Researcher: How does an antibody grip a surface where acidic and basic side chains crowd around a few exposed hydrophobic ones? That is the problem on these helices and loops of an ATPase V1 complex subunit H C-terminal domain-containing protein from Bilateria.

The target sequence is: MFPSSFDEYATEVKSGRLEWSPVHRSAQFWRENAPRLNEKNYELLRILIHLLETSRDTQVLSVASYDIGEYVRHYPRGKHVIEQLGGKQLVMQLLSHEDPNVRYEALLAVQKLMVHNWEYLGRQLEKEQNTTTTKPTTGSGVLTAKS

The starting antibody Fv is: VH: DVQLQESGPSLVKPSQTLSLTCSVTGDSITRGPWSWIRKFPGNRLEYMGYVNFFGRTTYNPSLKSRISITRDTSKNQYYLDLNSVTTEDTATYYCANGGLEYWGQGTLVTVSA VL: DIVLTQSPATLSVTPGNSVSLSCRASQSVDPFLHWYQQKSHESPRLLIKYADVLESGIPSRFRGRGRGTRFRLSINSVETEDFGMYFCQQSDSPNRTFGGGTKLEIK

Predicted complex (target, then binder):
């Protein structure tokens, strides 16, 4: 029996050695499998976020940032999930990374976390009183706009 | 290919500051988080903290405000300062990367009068 | 702090036999439980990450498993080079912690 593309993705993530294999950039993979990243108490997402905190490998950081962005793009509540797991803060820190590819992928992920969920983000910022980091990227101040 | 090497004094008097250097070769310290860990007599390991890729630190709360981790990117080195040491700080000190995959060889620091 | 309790403290084994080491956490750290080996006069070596993922270059006789608060490291057919200390370590919280260790020694 051959493993599914999701099984191969899960194996790659759990190894901590992320590469630009074709599944990461496959819109079909994300459409079919994004909700599955919720399984086992968000196991794969939590590993991706942990890699953002601990990895020194710029490819790992870039792929993990990209995958978080794609999860958010393809799962309607993904912005909320990533924020609750602490992933938003870590991706925002990577906007200051020395590597331009890491910065690029982090920026794209942050944009996906911000653009179509301003009302949701506003409620989450109100709940997160113990942190006051409210300086998102510019150009996103109109929270009443609908997608 | 990444190598880490601790250096510093092997004997420190109580109430003084313990200062150690970790020299990193085979990679730039700006690329990731770098950690300090210590092992006490009796084989108990304690994670002390790390400095991340842009210089921010996270410390073990039990070390309170006694600990400082800094870096010098031009020398590819990062440092541990532990203030107001006591004999209970006698340990082998290790530097390691943030994921604790690569460790230095360790340096024994004895705190005694 | 998340407390990791390892048992037994010492495990005596004849080379060729298999062993299992226990690590229990005071709260769930799943999957962020890792296993290290430390031989005399050496630095710790990562064996298993994320409870059950074998680190590159580590022999397949090492196997990790566990969920939630209960984790085990198995060594099938212990070799003479395997004797030393074994530590579990959690990275679920920013304040990483280690277990107290299990000494694996020759019987």
């Amino acid at each position: 029996m051959f493993p599914s593309s999701f099984d191969e993705y899960a194996t790659e993530v759990k190894s901590g050695r992320l590469e630009w294999s074709p599944v990461h950039r496959s819109a079909q993979f994300w459409r079919e499998n994004a909700p599955r990243l919720n399984e086992k108490n968000y196991e794969l997402l939590r590993i991706l976020i942990h890699l953002l905190e601990t990895s020194r490998d710029t490819q790992v950081l870039s792929v993990a940032s990209y995958d978080i962005g794609e999860y958010v793009r393809h799962y309607p509540r993904g912005k909320h999930v990533i924020e609750q797991l602490g992933g938003k803060q870590l991706v925002m820190q990577l906007l200051s990374h020395e590597d331009p590819n890491v910065r690029y992928e982090a920026l794209l992920a942050v944009q996906k976390l911000m653009v179509h969920n301003w009302e949701y983000l506003g409620r989450q910022l109100e709940k997160e009183q113990n942190t006051t980091t409210t300086k998102p990227t510019t150009g996103s101040g109109v929270l009443t706009a609908k997608s | 290919d990444v190598q880490l090497q601790e250096s510093g004094p092997s004997l420190v008097k109580p109430s003084q500051t313990l200062s150690l250097t970790c020299s990193v070769t085979g990679d730039s310290i700006t690329r990731g988080p770098w950690s300090w860990i210590r092992k006490f007599p009796g084989n108990r390991l304690e994670y002390m903290g790390y400095v991340n890729f842009f210089g921010r630190t996270t410390y073990n709360p039990s070390l309170k405000s006694r600990i400082s981790i800094t870096r010098d990117t031009s020398k590819n080195q990062y440092y541990l300062d532990l203030n107001s040491v006591t004999t209970e700080d006698t340990a082998t000190y290790y530097c390691a990367n943030g994921g604790l995959e690569y460790w230095g060889q360790g340096t024994l620091v004895t705190v005694s009068a | 702090d998340i407390v990791l309790t390892q048992s037994p403290a010492t495990l005596s084994v004849t080379p060729g036999n298999s062993v299992s080491l226990s690590c229990r956490a005071s709260q769930s750290v799943d999957p962020f439980l890792h296993w290290y080996q430390q031989k005399s006069h050496e630095s710790p070596r990562l064996l298993i990450k994320y409870a059950d993922v074998l680190e590159s270059g580590i022999p397949s006789r090492f196997r990790g498993r566990g969920r939630g608060t209960r984790f085990r490291l198995s060594i099938n057919s212990v070799e003479t080079e395997d004797f030393g200390m074994y530590f579990c370590q959690q990275s679920d919280s920013p304040n990483r912690t280690f277990g107290g260790g299990t000494k694996l020694e020759i019987k």

Modeller: It has to pair charges while covering the nonpolar patches. All structures and binding effects here are computed predictions, with no measurements behind them. Numbering runs sequentially along each chain.

Researcher: What happens in the first round, with heavy-chain T30H and G32E?

Modeller: The pair comes out far behind in the prediction, so the starting design remains the baseline. Heavy-chain T30 hydrogen-bonds to target E98, and heavy-chain G32 grazes target S55 and R56. The variant cannot be placed reliably. Histidine may spoil the hydrogen bond, or glutamate may not fit where glycine sits.

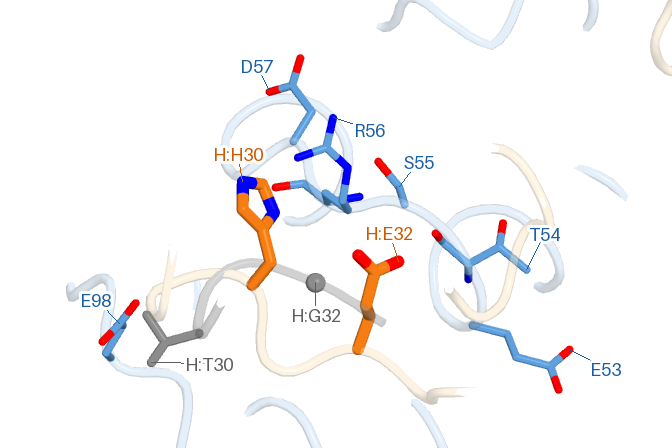
Heavy-chain T30H and G32E near target S55, R56 and E98, with old side chains gray, new ones orange and target residues blue. Dashes in these pictures mark polar contacts in a single prediction; the text goes by what most predictions agree on, which may be fewer bonds.

Researcher: What about heavy-chain G99A with light-chain P31V?

Modeller: Together they are predicted to improve binding, and both enter the baseline. In CDR-H3, alanine only brushes target T54, as glycine does. In CDR-L1, valine keeps proline's contact with target E43 but loses target I47. Its neighbor, light-chain D30, escapes the like charge of target E43, trades a backbone hydrogen bond to target R46 for packing and a salt bridge, and hydrogen-bonds to target N41. Better charge pairing may explain the gain, though neither change is isolated.

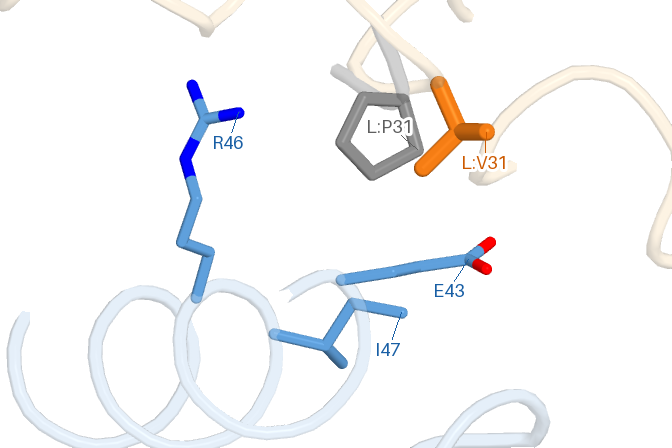
Light-chain P31V beside target E43, R46 and I47.

Researcher: And heavy-chain D27S with R31E?

Modeller: By the model, that design is far less likely to bind. In the baseline, these CDR-H1 residues form salt bridges, D27 with target R56 and R31 with target E98. The new contacts are uncertain, but serine removes a complementary charge and glutamate reverses another, probably leaving acid facing acid.

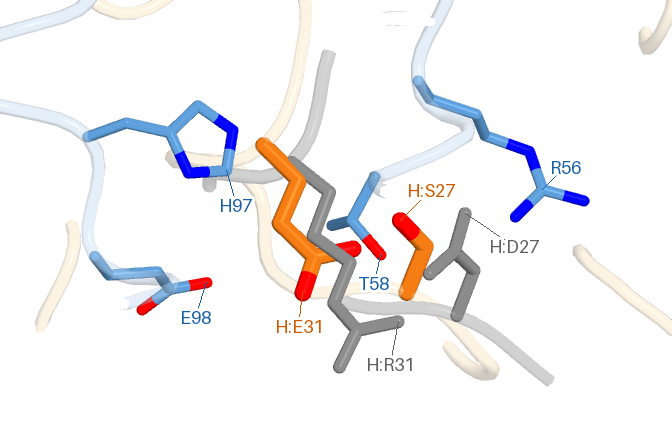
Heavy-chain D27S and R31E with target R56, H97 and E98.

Researcher: How do light-chain V31T and Y50A fare?

Modeller: They are computed to be strongly unfavorable. The valine rests against target E43, while the CDR-L2 tyrosine covers target I47 and H50 and hydrogen-bonds to that histidine. No dependable arrangement emerges for the variant. Losing the ring is a plausible cause, but threonine may contribute.

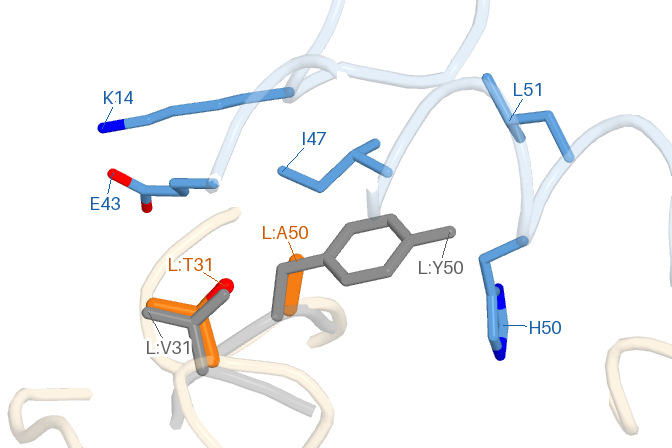
Light-chain V31T and Y50A, overlaid on the earlier design's pose, near target E43, I47 and H50.

Researcher: Suppose light-chain Y50H comes with light-chain D30L?

Modeller: This is predicted to impair binding severely, and the bound geometry is unresolved. Histidine may not reproduce the tyrosine's fit against target I47 and H50. Leucine cannot supply the aspartate's salt bridge to target R46 or a side-chain hydrogen bond to target N41. Either loss could matter.

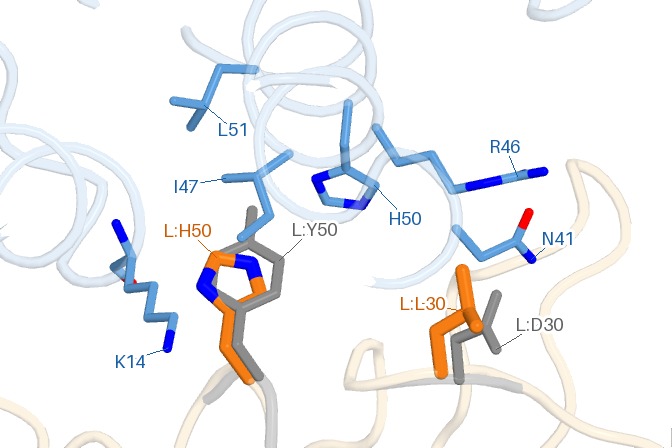
Light-chain D30L and Y50H among target N41, R46, I47 and H50.

Researcher: What does the round with heavy-chain F53N and N97Y give?

Modeller: A design far behind the baseline in the prediction. The CDR-H2 phenylalanine lies against target Q93, L94 and H97, whereas its replacement hydrogen-bonds to the backbone of target S55. In CDR-H3, tyrosine turns a marginal contact with target R56 into packing, and heavy-chain Y102 gains a hydrogen bond to that arginine. These additions apparently do not repay the lost aromatic contact, although the new tyrosine could carry its own cost.

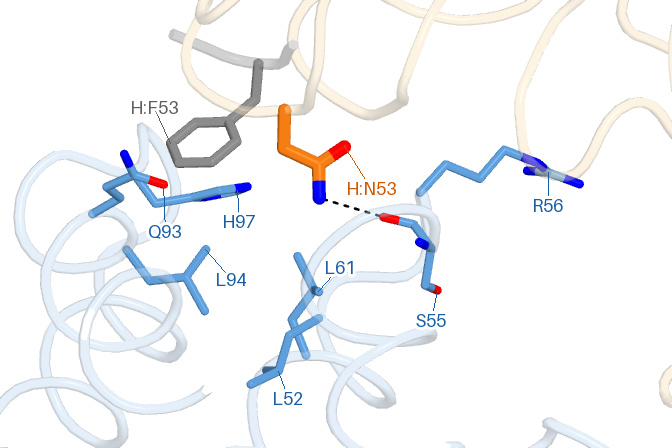
Heavy-chain F53N with target S55, Q93, L94 and H97.

Researcher: What about heavy-chain A99M alone?

Modeller: It is computed to be unfavorable. Where alanine skims target T54, methionine presses against target L51, T54 and S55. Heavy-chain R31 also gains a backbone hydrogen bond with target H97, while light-chain R67 loses its packing against target K40. The contacts do not clearly explain the result; the longer side chain may be costly to accommodate.

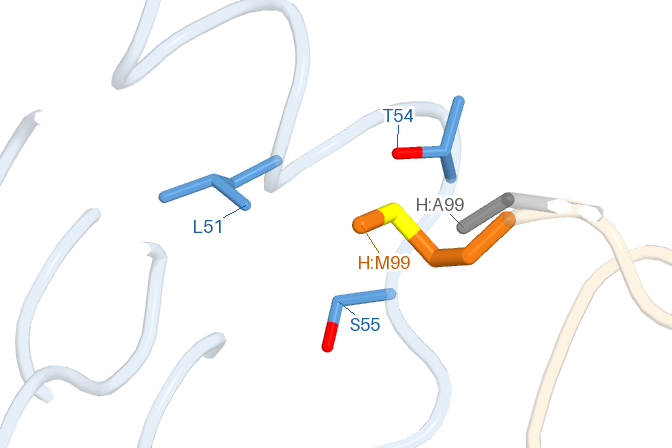
Heavy-chain A99M beside target L51, T54 and S55.

Researcher: And heavy-chain P33I, in CDR-H1?

Modeller: That variant is less likely to bind, by the model. Isoleucine extends proline's contact with target T54 to target E53, which also gains a hydrogen bond from heavy-chain N52. However, light-chain R96 loses its salt bridge to that glutamate, and packing disappears between heavy-chain F53 and target H97 and between light-chain Y50 and target H50. A local gain seems to disturb the wider fit.

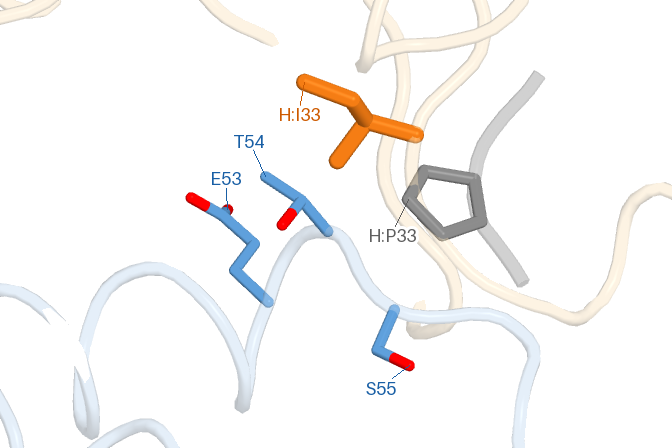
Heavy-chain P33I next to target E53, T54 and S55.

Researcher: What if light-chain Y50A is paired with light-chain S91T?

Modeller: The prediction puts it far behind. In the baseline, both the tyrosine and the CDR-L3 serine touch and hydrogen-bond to target H50. The variant has no trustworthy placement. Every design replacing this tyrosine fares badly, which suggests it matters, but each carries a second change.

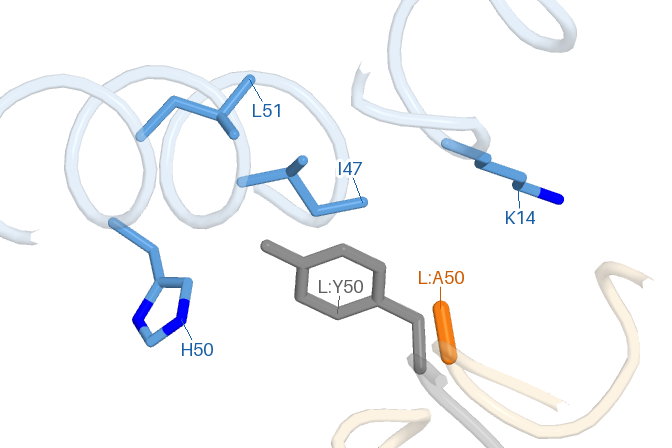
Light-chain Y50A near target I47, H50 and L51.

Researcher: How does heavy-chain S28K do?

Modeller: It comes out ahead in the prediction and joins the baseline. Serine and lysine alike make only glancing contact from CDR-H1 with target E98. Heavy-chain R31 gains a backbone hydrogen bond with target H97, and light-chain R67 loses packing against target K40. Those shifts also accompany the unfavorable heavy-chain A99M, so they cannot by themselves explain the gain. Longer-range attraction between lysine and the glutamate is one possibility.

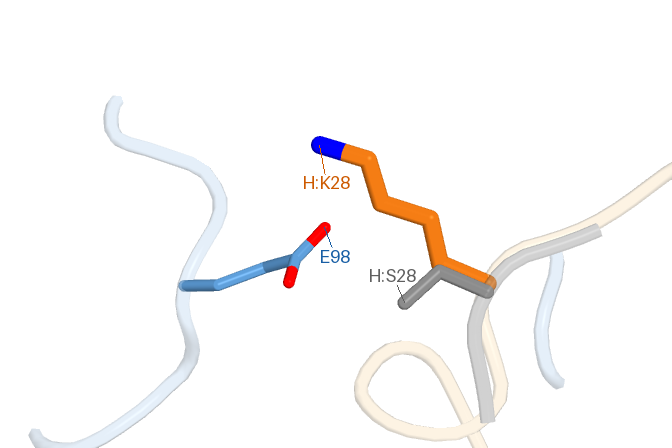
Heavy-chain S28K with target E98.

Researcher: What about heavy-chain T30Y with light-chain F32Y?

Modeller: They are predicted to impair binding greatly, leaving no reliable complex to inspect. The threonine hydrogen-bonds to target E98, and the CDR-L1 phenylalanine nestles against target R46, I47 and H50. A bulky ring may disrupt the former site, or an added hydroxyl may crowd the latter.

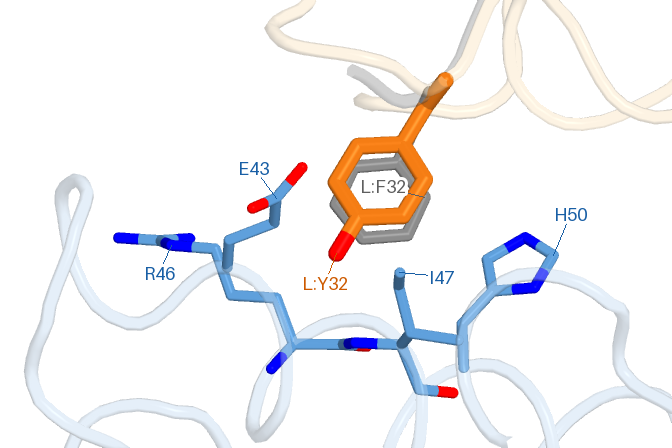
Light-chain F32Y beside target R46, I47 and H50.

Researcher: And heavy-chain G98Y?

Modeller: This change alone makes the design far less likely to bind, by the model. The CDR-H3 glycine just reaches target T54, and the tyrosine's contacts cannot be assigned. There may be no room for a ring, or the loop may need glycine's backbone freedom.

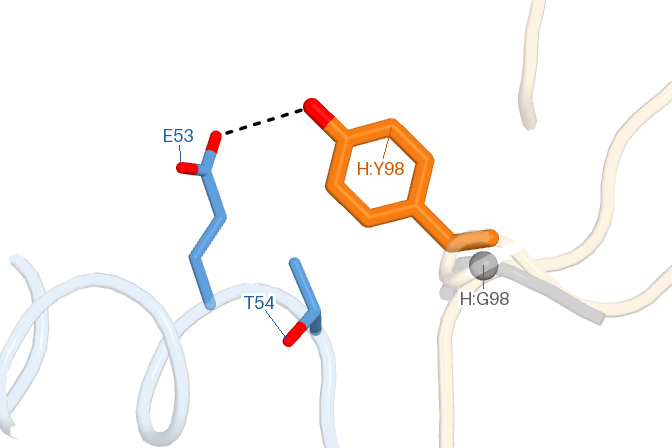
Heavy-chain G98Y near target E53 and T54.

Researcher: What does heavy-chain T30V do?

Modeller: It comes out behind in the prediction. Valine touches target E98 but loses threonine's hydrogen bond, and heavy-chain V2 loses contact with target R56. Because valine is about threonine's size, with a methyl in place of the hydroxyl, this round suggests the hydrogen bond itself is useful.

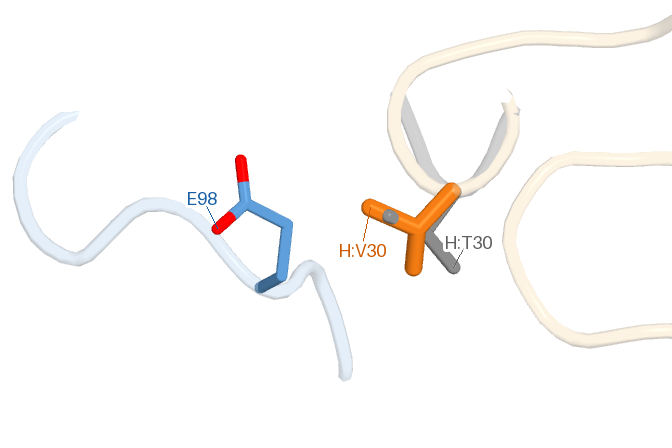
Heavy-chain T30V next to target E98.

Researcher: How about heavy-chain Y50I and A99P?

Modeller: The combination is computed to be highly unfavorable. This tyrosine, in CDR-H2, hydrogen-bonds to target E53, while the alanine sits at the edge of target T54. How the variant would sit is unclear. Isoleucine removes both ring and hydroxyl, and proline may distort CDR-H3.

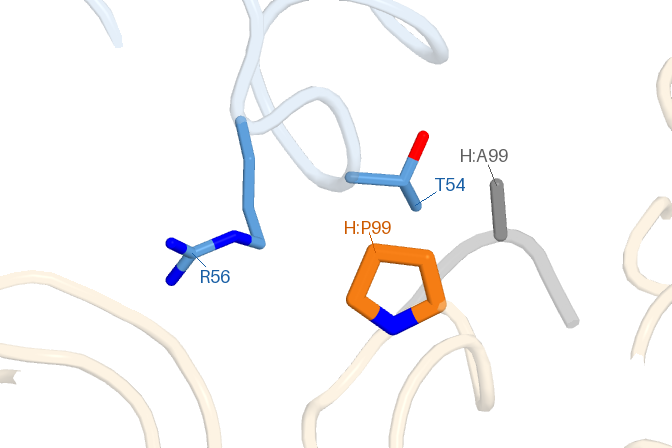
Heavy-chain A99P with target T54 and R56.

Researcher: And heavy-chain Y50W with F54L?

Modeller: That design is more likely to bind, by the model, and both changes are kept. Tryptophan exchanges the hydrogen bond to target E53 for packing against target E53 and T54. Leucine, also in CDR-H2, retains phenylalanine's contact with target Q93 and adds target S96. Heavy-chain N52 gains a hydrogen bond to target Q93, although light-chain R67 loses one to the backbone of target K40 and sits near its like charge. A better CDR-H2 fit may outweigh those costs, but the credit belongs to the pair.

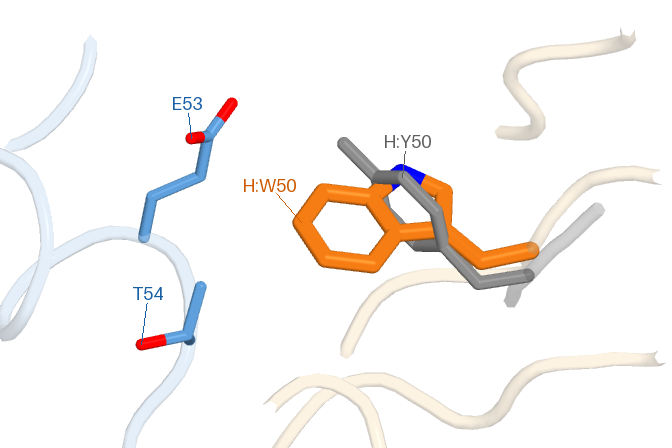
Heavy-chain Y50W beside target E53 and T54.

Researcher: Which design is best overall?

Modeller: The one carrying heavy-chain S28K, Y50W, F54L and G99A with light-chain P31V. It comes out far ahead of the start in the prediction, with a confidently modelled interface.

Its sequence is: VH: DVQLQESGPSLVKPSQTLSLTCSVTGDKITRGPWSWIRKFPGNRLEYMGWVNFLGRTTYNPSLKSRISITRDTSKNQYYLDLNSVTTEDTATYYCANGALEYWGQGTLVTVSA VL: DIVLTQSPATLSVTPGNSVSLSCRASQSVDVFLHWYQQKSHESPRLLIKYADVLESGIPSRFRGRGRGTRFRLSINSVETEDFGMYFCQQSDSPNRTFGGGTKLEIK

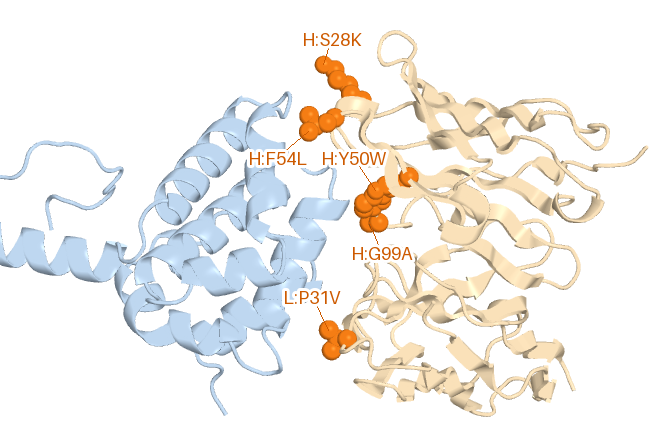
The whole final complex, with the target pale blue, the binder pale orange and side chains that differ from the start as orange spheres.

Researcher: So what does this target want from a binder?

Modeller: The predictions favor matched charges: acids at heavy-chain 27 for target R56 and light-chain 30 and 92 for target R46, and arginines at heavy-chain 31 for target E98 and light-chain 96 for target E53. Near target E98, they also prefer threonine's hydroxyl at heavy-chain 30 and lysine at heavy-chain 28.

Rings carry much of the modelled packing. Light-chain F32 and Y50 cover target I47 and H50, with light-chain S91 hydrogen-bonding to the histidine. Heavy-chain F53 covers target Q93, L94 and H97, flanked by heavy-chain L54, and heavy-chain W50 meets target E53 and T54. Many of these preferences rest on paired changes or on contacts alone.

The predictions favor keeping heavy-chain 98 and 99 small and heavy-chain 33 as proline. They argue against removing paired charges, stripping the rings that cover target I47 and L94, or adding bulk near target T54 from CDR-H3 simply to make more contact.